The target was myelin P2 protein.

Target sequence: MSNKFLGTWKLTSSENFDEYMKALGVGLGTRSLGNLAGPTVIISKSGDVITIRTESGFKNTEISFKLGQEFEETTADNRKTKSTVTLAGGKLNQVQKWNGNETTIKRELVDGKMVVECSMASVVCTRIYEQV

Starting nanobody, numbered sequentially along the chain: DVQLVESGGGLVQPGGSLRLSCAASGFTSRLDVMGWFRQAPGKEREFIGAIKLSGDDTYYEVSEKGRFTISRDNSKNTLYLQMNSLRPEDTAVYYCAATDKGNKGKDFDYWGQGTLVTVSS

Predicted complex (target, then binder):
Amino acid sequence: MSNKFLGTWKLTSSENFDEYMKALGVGLGTRSLGNLAGPTVIISKSGDVITIRTESGFKNTEISFKLGQEFEETTADNRKTKSTVTLAGGKLNQVQKWNGNETTIKRELVDGKMVVECSMASVVCTRIYEQV
Amino acid sequence: DVQLVESGGGLVQPGGSLRLSCAASGFTSRLDVMGWFRQAPGKEREFIGAIKLSGDDTYYEVSEKGRFTISRDNSKNTLYLQMNSLRPEDTAVYYCAATDKGNKGKDFDYWGQGTLVTVSS
């Protein structure tokens, strides 16, 4: 069960996020705001529904989904995606698809920290969150 | 539509101060974030800082923190950039930019044409 992901998580480390955003086609102004953000991620569950809320100083997003069931997502950078989140091997694996493109966001617990790996084309971004 | 017009650029000595203004006109009630960028000759455009128009929260690129201050008047139609302790490397064209409240896109929606700041002894 994925109960170990539940809680409030604060970003403490970020590598290659600017390049990931560039690969998504995000422009300079929006990337600049994104790079300055130190978001808090809140993961909760009610029944089968998992909610991931991301709070920053200028933009908040929220997704709610059931594992294995495709849902529509509007991302922080305004992509309208068809997204699916699965749980396999203790990892939450999110796939976002839009306009023939695909990116993945994998969440894993390592030594009590949430390690998030974002991949687009050949670009890999790693962001690490600690529980608060 | 929204138009942004920068003013207040000019020649200033090192160590001096200058205040830039950005006048917004048109459908300005739809604006969400306004910000300042600059582009020095031969360099890529760079972000200086921004202000969220709801609540007036400000955000600065780390290297510019402490010397530059972003503010706006209560009408929310004019954005300011106060620049202190100016250095020759601050010489650039300064741009005002803004996002629409409906903007969930890839970058800022509106850009001004820029105002030149020259810092030279």

All structures and binding outcomes described here were computed by structure prediction, and none was measured.

## Design 1: Lys104Val

Lys104Val, in CDR3, reduced predicted binding relative to the parent (the best design so far, here the starting nanobody). The Lys104 backbone had hydrogen-bonded to target Asn78, and the variant could not be placed reliably. Branched valine may have disfavoured the loop shape behind that bond.

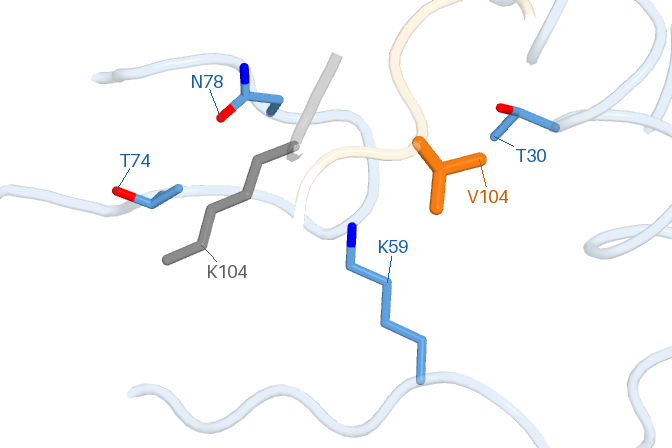
Lys104Val laid onto the parent's pose near target Thr30, Lys59, Thr74 and Asn78, with the old side chain gray, the new one orange and target residues blue. These views use one predicted model apiece and draw its polar contacts as dashes; the discussion ignores those that don't recur across predictions.

## Design 2: Asp57His and Lys106Phe

Asp57His in CDR2 with Lys106Phe in CDR3 underperformed in silico. Asp57 had made no lasting contact, whereas Lys106 had shared a backbone hydrogen bond with target Gly27. That made position 106 the likelier cause, but no dependable pose emerged and neither substitution was tested alone.

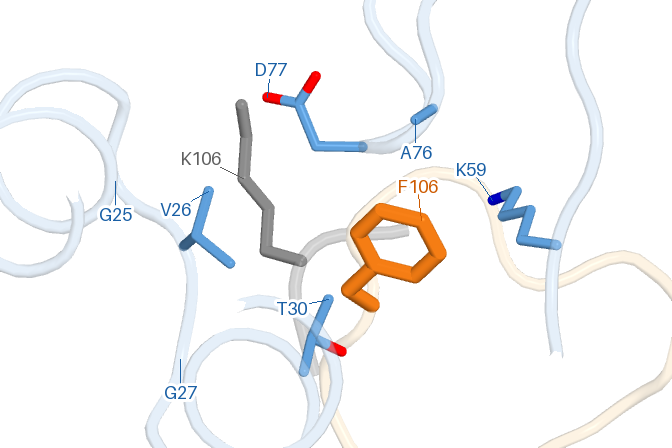
Lys106Phe laid onto the parent's pose near target Gly25, Val26, Gly27 and Asp77.

## Design 3: Lys52Glu

The CDR2 substitution Lys52Glu was predicted to be harmful. Lys52 had only grazed target Phe58, yet reversing its charge left the complex uncertain. A carboxylate may suit an aromatic neighbour less well than lysine's long, cationic chain.

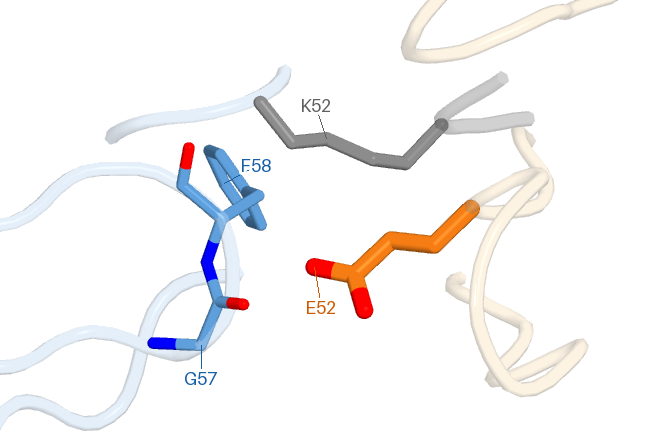
Lys52Glu beside target Gly57 and Phe58.

## Design 4: Asp107Leu

Predicted binding was reduced by Asp107Leu in CDR3. Asp107 had rested against target Gly27 and hydrogen-bonded to the backbone of target Leu28, Gly29 and Thr30. These residues begin a helix, where exposed amide groups typically favour a carboxylate cap. Leucine cannot supply one, which probably explains why no reliable pose was found.

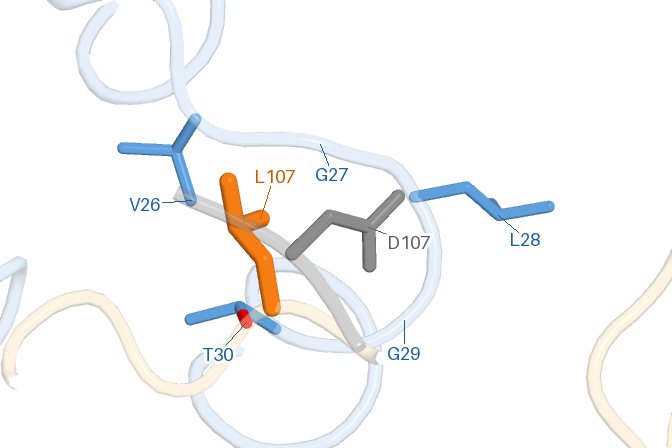
Asp107Leu laid onto the parent's pose near target Gly27, Leu28, Gly29 and Thr30.

## Design 5: Asp107Gly and Phe108Leu

The CDR3 pair Asp107Gly and Phe108Leu underperformed the parent in silico. It removed the helix-capping carboxylate along with a ring that had lain against target Gly29 and Leu33. The variant's placement was uncertain, and the two effects could not be separated.

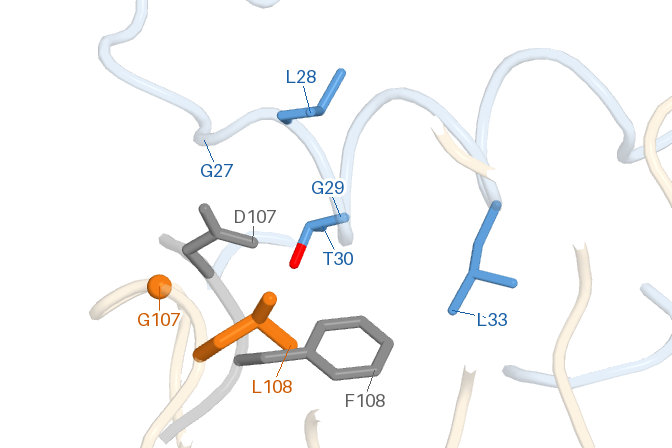
Asp107Gly and Phe108Leu laid onto the parent's pose near target Gly27, Leu28, Gly29, Thr30 and Leu33.

## Design 6: Lys106Leu

Lys106Leu was predicted to be harmful, and no convincing complex was modelled. The parent's bond from this position to target Gly27 used only backbone atoms, which leucine also has, so lysine's charge or flexibility may have mattered too.

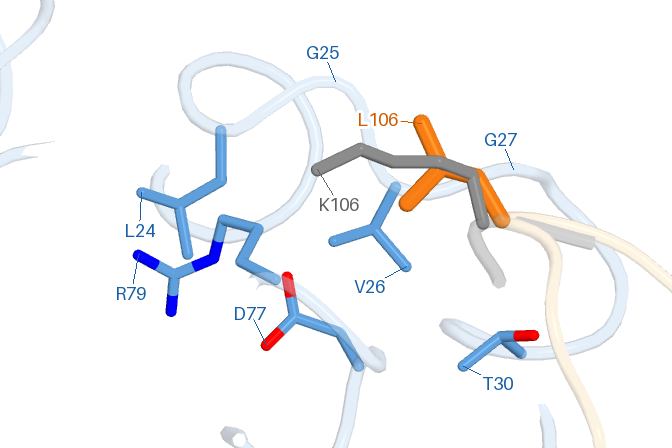
Lys106Leu near target Gly25, Gly27, Asp77 and Arg79.

## Design 7: Asp56Gly and Tyr59Arg

Together, Asp56Gly and Tyr59Arg in CDR2 greatly improved predicted binding. Neither new residue contacted the target consistently, although Tyr59 had lain against target Phe58. Instead, binder Lys52 and Tyr60 gained packing against Phe58, and Tyr60 also met target Leu36, while binder Lys104 lost its backbone bond to target Asn78.

Removing the tyrosine ring or adding a flexible glycine may have let neighbouring residues settle onto this hydrophobic patch, but neither effect was isolated. Both substitutions were carried forward in the new parent.

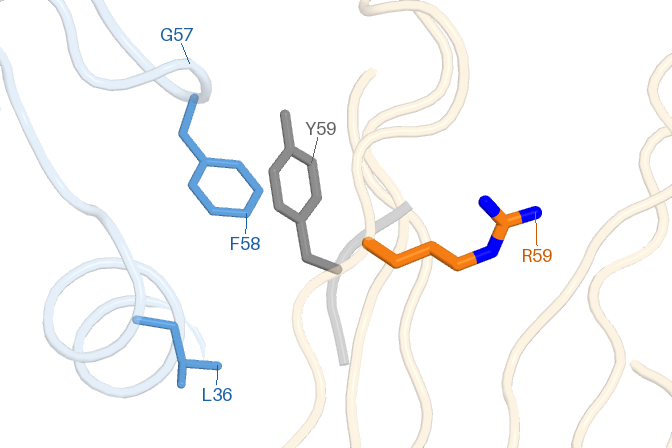
Tyr59Arg near target Leu36, Gly57 and Phe58.

## Design 8: Lys106Glu

The modelled interface deteriorated with Lys106Glu. In the new parent, Lys106 touched target Gly25, bonded to the backbones of target Gly27 and Asp77, and formed a salt bridge with Asp77, despite the nearby positive charge of target Arg79. Glutamate, perhaps repelled by Asp77, bonded to target Thr30 and Asn78 instead. The pose shifted, and binder Lys52 lost its hold on target Phe58.

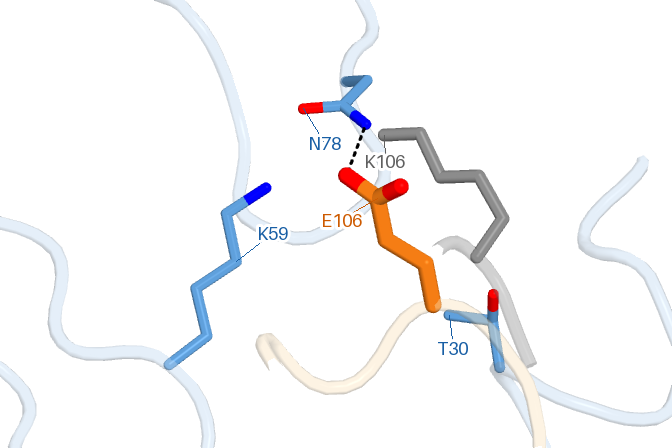
Lys106Glu near target Thr30, Lys59 and Asn78, with the parent laid onto the new pose.

## Design 9: Gly105Gln

Gly105Gln, in CDR3, sharply reduced predicted binding. Glutamine kept glycine's backbone hydrogen bond to target Asn78, but binder Lys106 lost its bond to the backbone of target Asp77. The added side chain may have strained the loop, although the contacts alone hardly explained so large a decline.

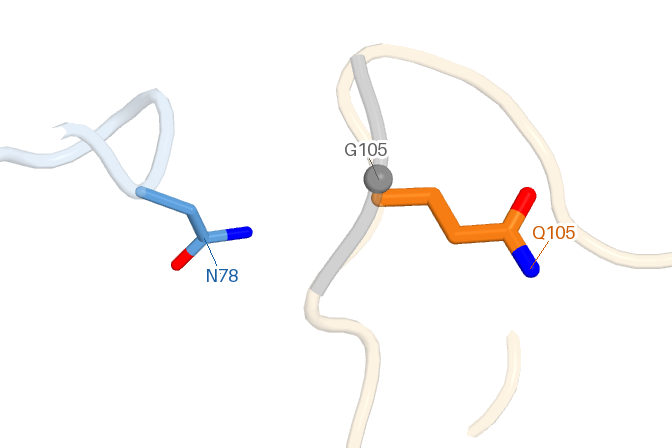
Gly105Gln beside target Asn78.

## Design 10: Phe108Tyr

Predicted binding was essentially unchanged by Phe108Tyr. The ring stayed against target Leu33, left target Gly29, and gained packing and a hydrogen bond with target Ser32. As the pose shifted, binder Val33 and Ala50 replaced binder Phe47 against target Leu36. Gains and losses apparently balanced, and the parent was kept.

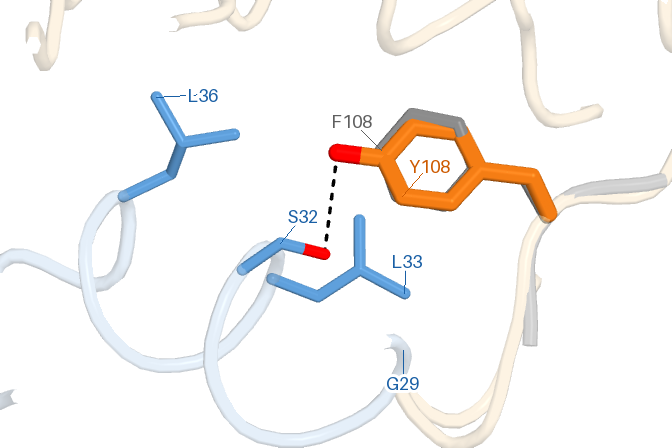
Phe108Tyr near target Gly29, Ser32, Leu33 and Leu36, with the parent laid onto the new pose.

## Design 11: Gly102Asn and Asp107Arg

Combining Gly102Asn and Asp107Arg in CDR3 was predicted to be very harmful. Gly102 had made no persistent contact, while Asp107 had capped the target helix. No trustworthy pose resulted, plausibly because arginine is poorly matched to backbone amides that need a hydrogen-bond acceptor.

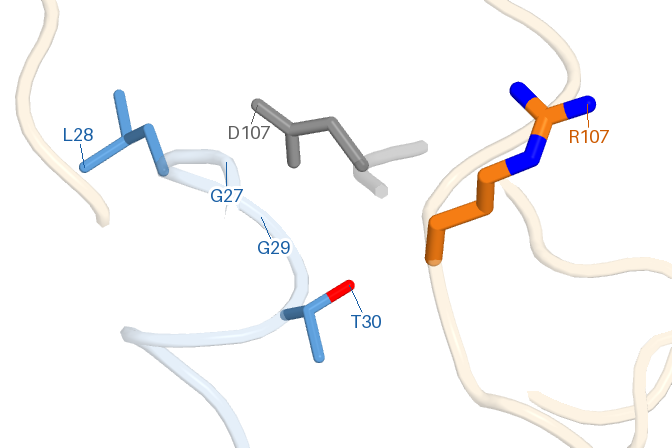
Asp107Arg near target Gly27, Leu28, Gly29 and Thr30.

## Design 12: Gly102Asn

Gly102Asn alone outperformed the parent in silico and was carried forward. Neither glycine nor asparagine engaged the target steadily, so the contacts did not explain the gain. The result implicated Asp107Arg in the preceding design's decline.

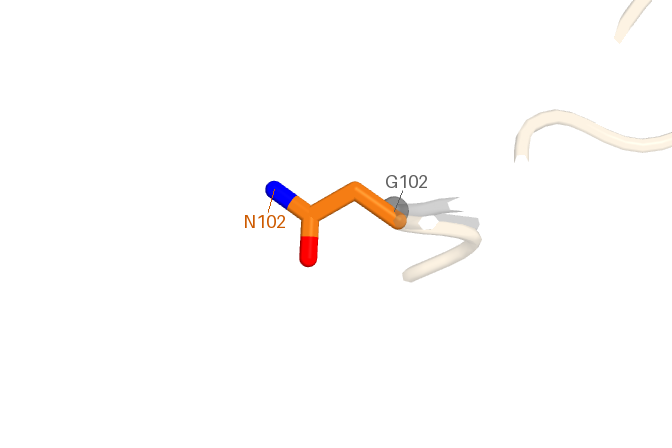
Gly102Asn, with no target residue close enough to be drawn.

## Design 13: Gly105Ala

With Gly105Ala, the modelled interface deteriorated. The backbone bond to target Asn78 gave way to a marginal contact, and binder Lys106 again lost its bond to the backbone of target Asp77. New contacts from binder Tyr60 and Asp107 did not compensate. As with glutamine, the loop seemed to accommodate a side chain poorly here.

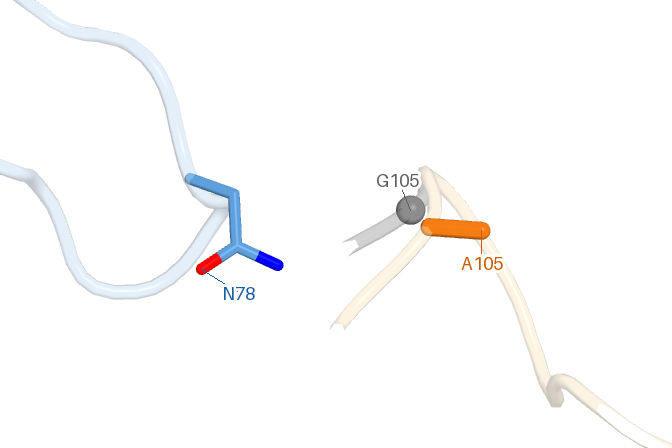
Gly105Ala beside target Asn78.

## Design 14: Asp32Trp and Val33Leu

Asp32Trp and Val33Leu, both in CDR1, greatly reduced predicted binding. Binder Asp32 had only brushed target Phe58, and binder Val33 had sat against target Leu33. The variant could not be positioned with confidence, perhaps because one or both larger side chains crowded this surface.

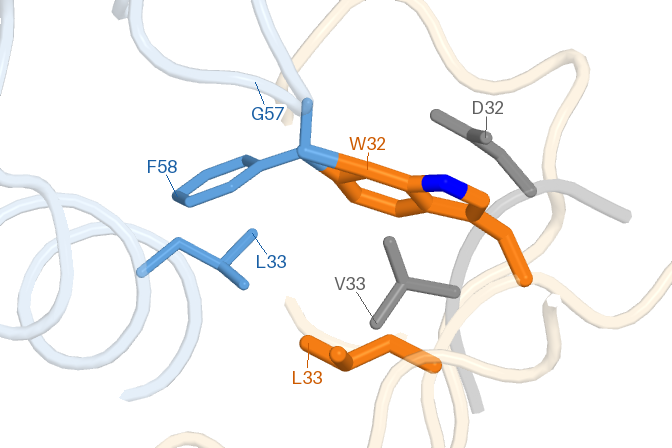
Binder substitutions Val33Leu and Asp32Trp near target Leu33, Gly57 and Phe58.

## Design 15: Lys52Arg and Phe108Leu

Lys52Arg with Phe108Leu underperformed by a wide margin in silico. Arginine stayed against target Phe58 and exchanged lysine's packing on target Gly57 for a hydrogen bond to its backbone. Binder Leu108 still touched target Gly29 but no longer reached target Leu33, which both phenylalanine and tyrosine had contacted. That lost hydrophobic contact was a plausible cause, though arginine may have contributed.

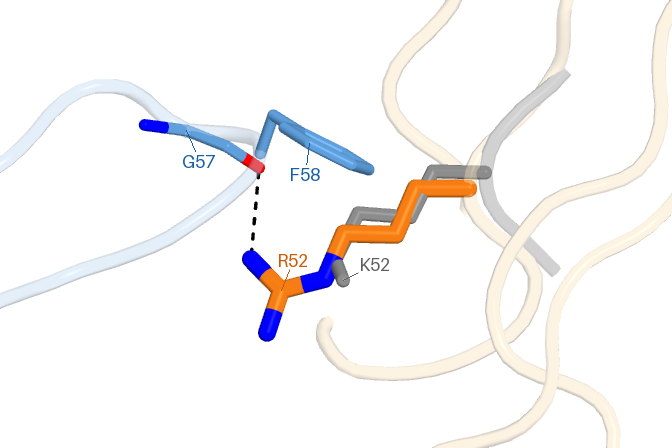
Lys52Arg beside target Gly57 and Phe58.

## Design 16: Lys104Thr and Asp107Lys

Predicted binding fell steeply with Lys104Thr and Asp107Lys, and no reliable complex was obtained. Lys104 had only skimmed target Asn78 in this parent, so losing the Asp107 helix cap was the likelier cause, consistent with every other replacement of that aspartate. An effect of threonine could not be excluded.

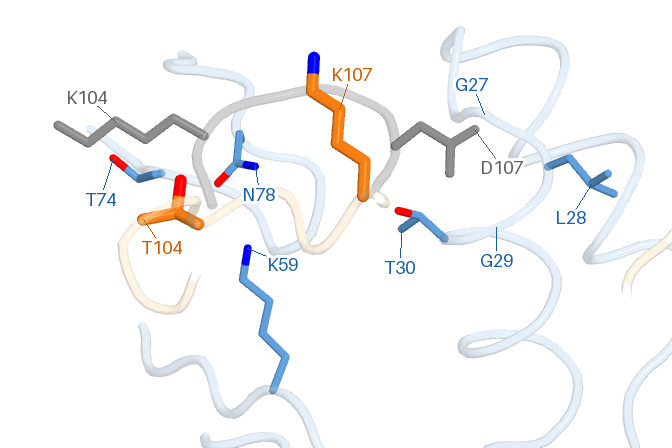
Asp107Lys and Lys104Thr laid onto the parent's pose near target Gly27, Leu28, Gly29, Thr30 and Asn78.

## Overall comparison

Design 12, carrying Asp56Gly, Tyr59Arg and Gly102Asn, was the best of the series. It far outperformed the starting nanobody in silico, and its interface was predicted with moderate confidence.

Final sequence: DVQLVESGGGLVQPGGSLRLSCAASGFTSRLDVMGWFRQAPGKEREFIGAIKLSGGDTRYEVSEKGRFTISRDNSKNTLYLQMNSLRPEDTAVYYCAATDKNNKGKDFDYWGQGTLVTVSS

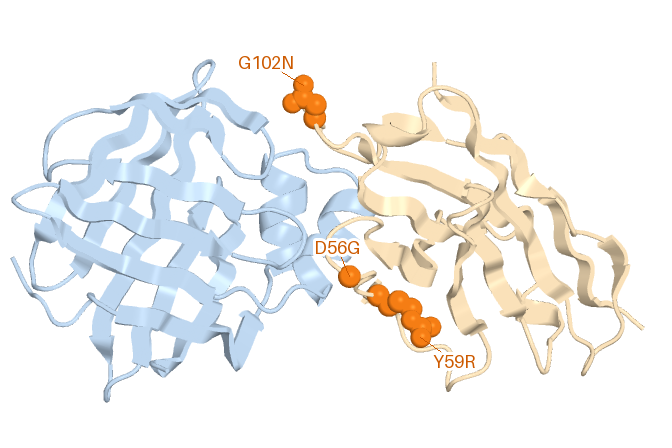
The final complex, with the target pale blue, the binder pale orange and side chains that differ from the start shown as orange spheres.

The predictions favoured a binder that met the start of the target helix and the nearby loops with a polar CDR3. Binder Asp107 supplied a carboxylate for the backbone of target Leu28 to Thr30, and binder Lys106 a long, positive side chain for target Asp77. Glycine was preferred at binder position 105, which joined Asn103 in bonding to target Asn78.

The target's hydrophobic surface appeared to favour an aromatic ring at binder position 108, which, like the compact Val33, lay against target Leu33. Binder Lys52 and Tyr60 covered target Phe58, an arrangement favoured when Gly56 and Arg59 were present together. Framework Phe37, Arg45 and Phe47 added packing along the target helix, though they were never varied.

The predictions argued against replacing binder Asp107, adding a side chain at 105, making 106 hydrophobic or acidic, or making 52 acidic. Less certainly, because these substitutions came only in pairs, they also disfavoured shrinking 108 to leucine and enlarging 32 and 33.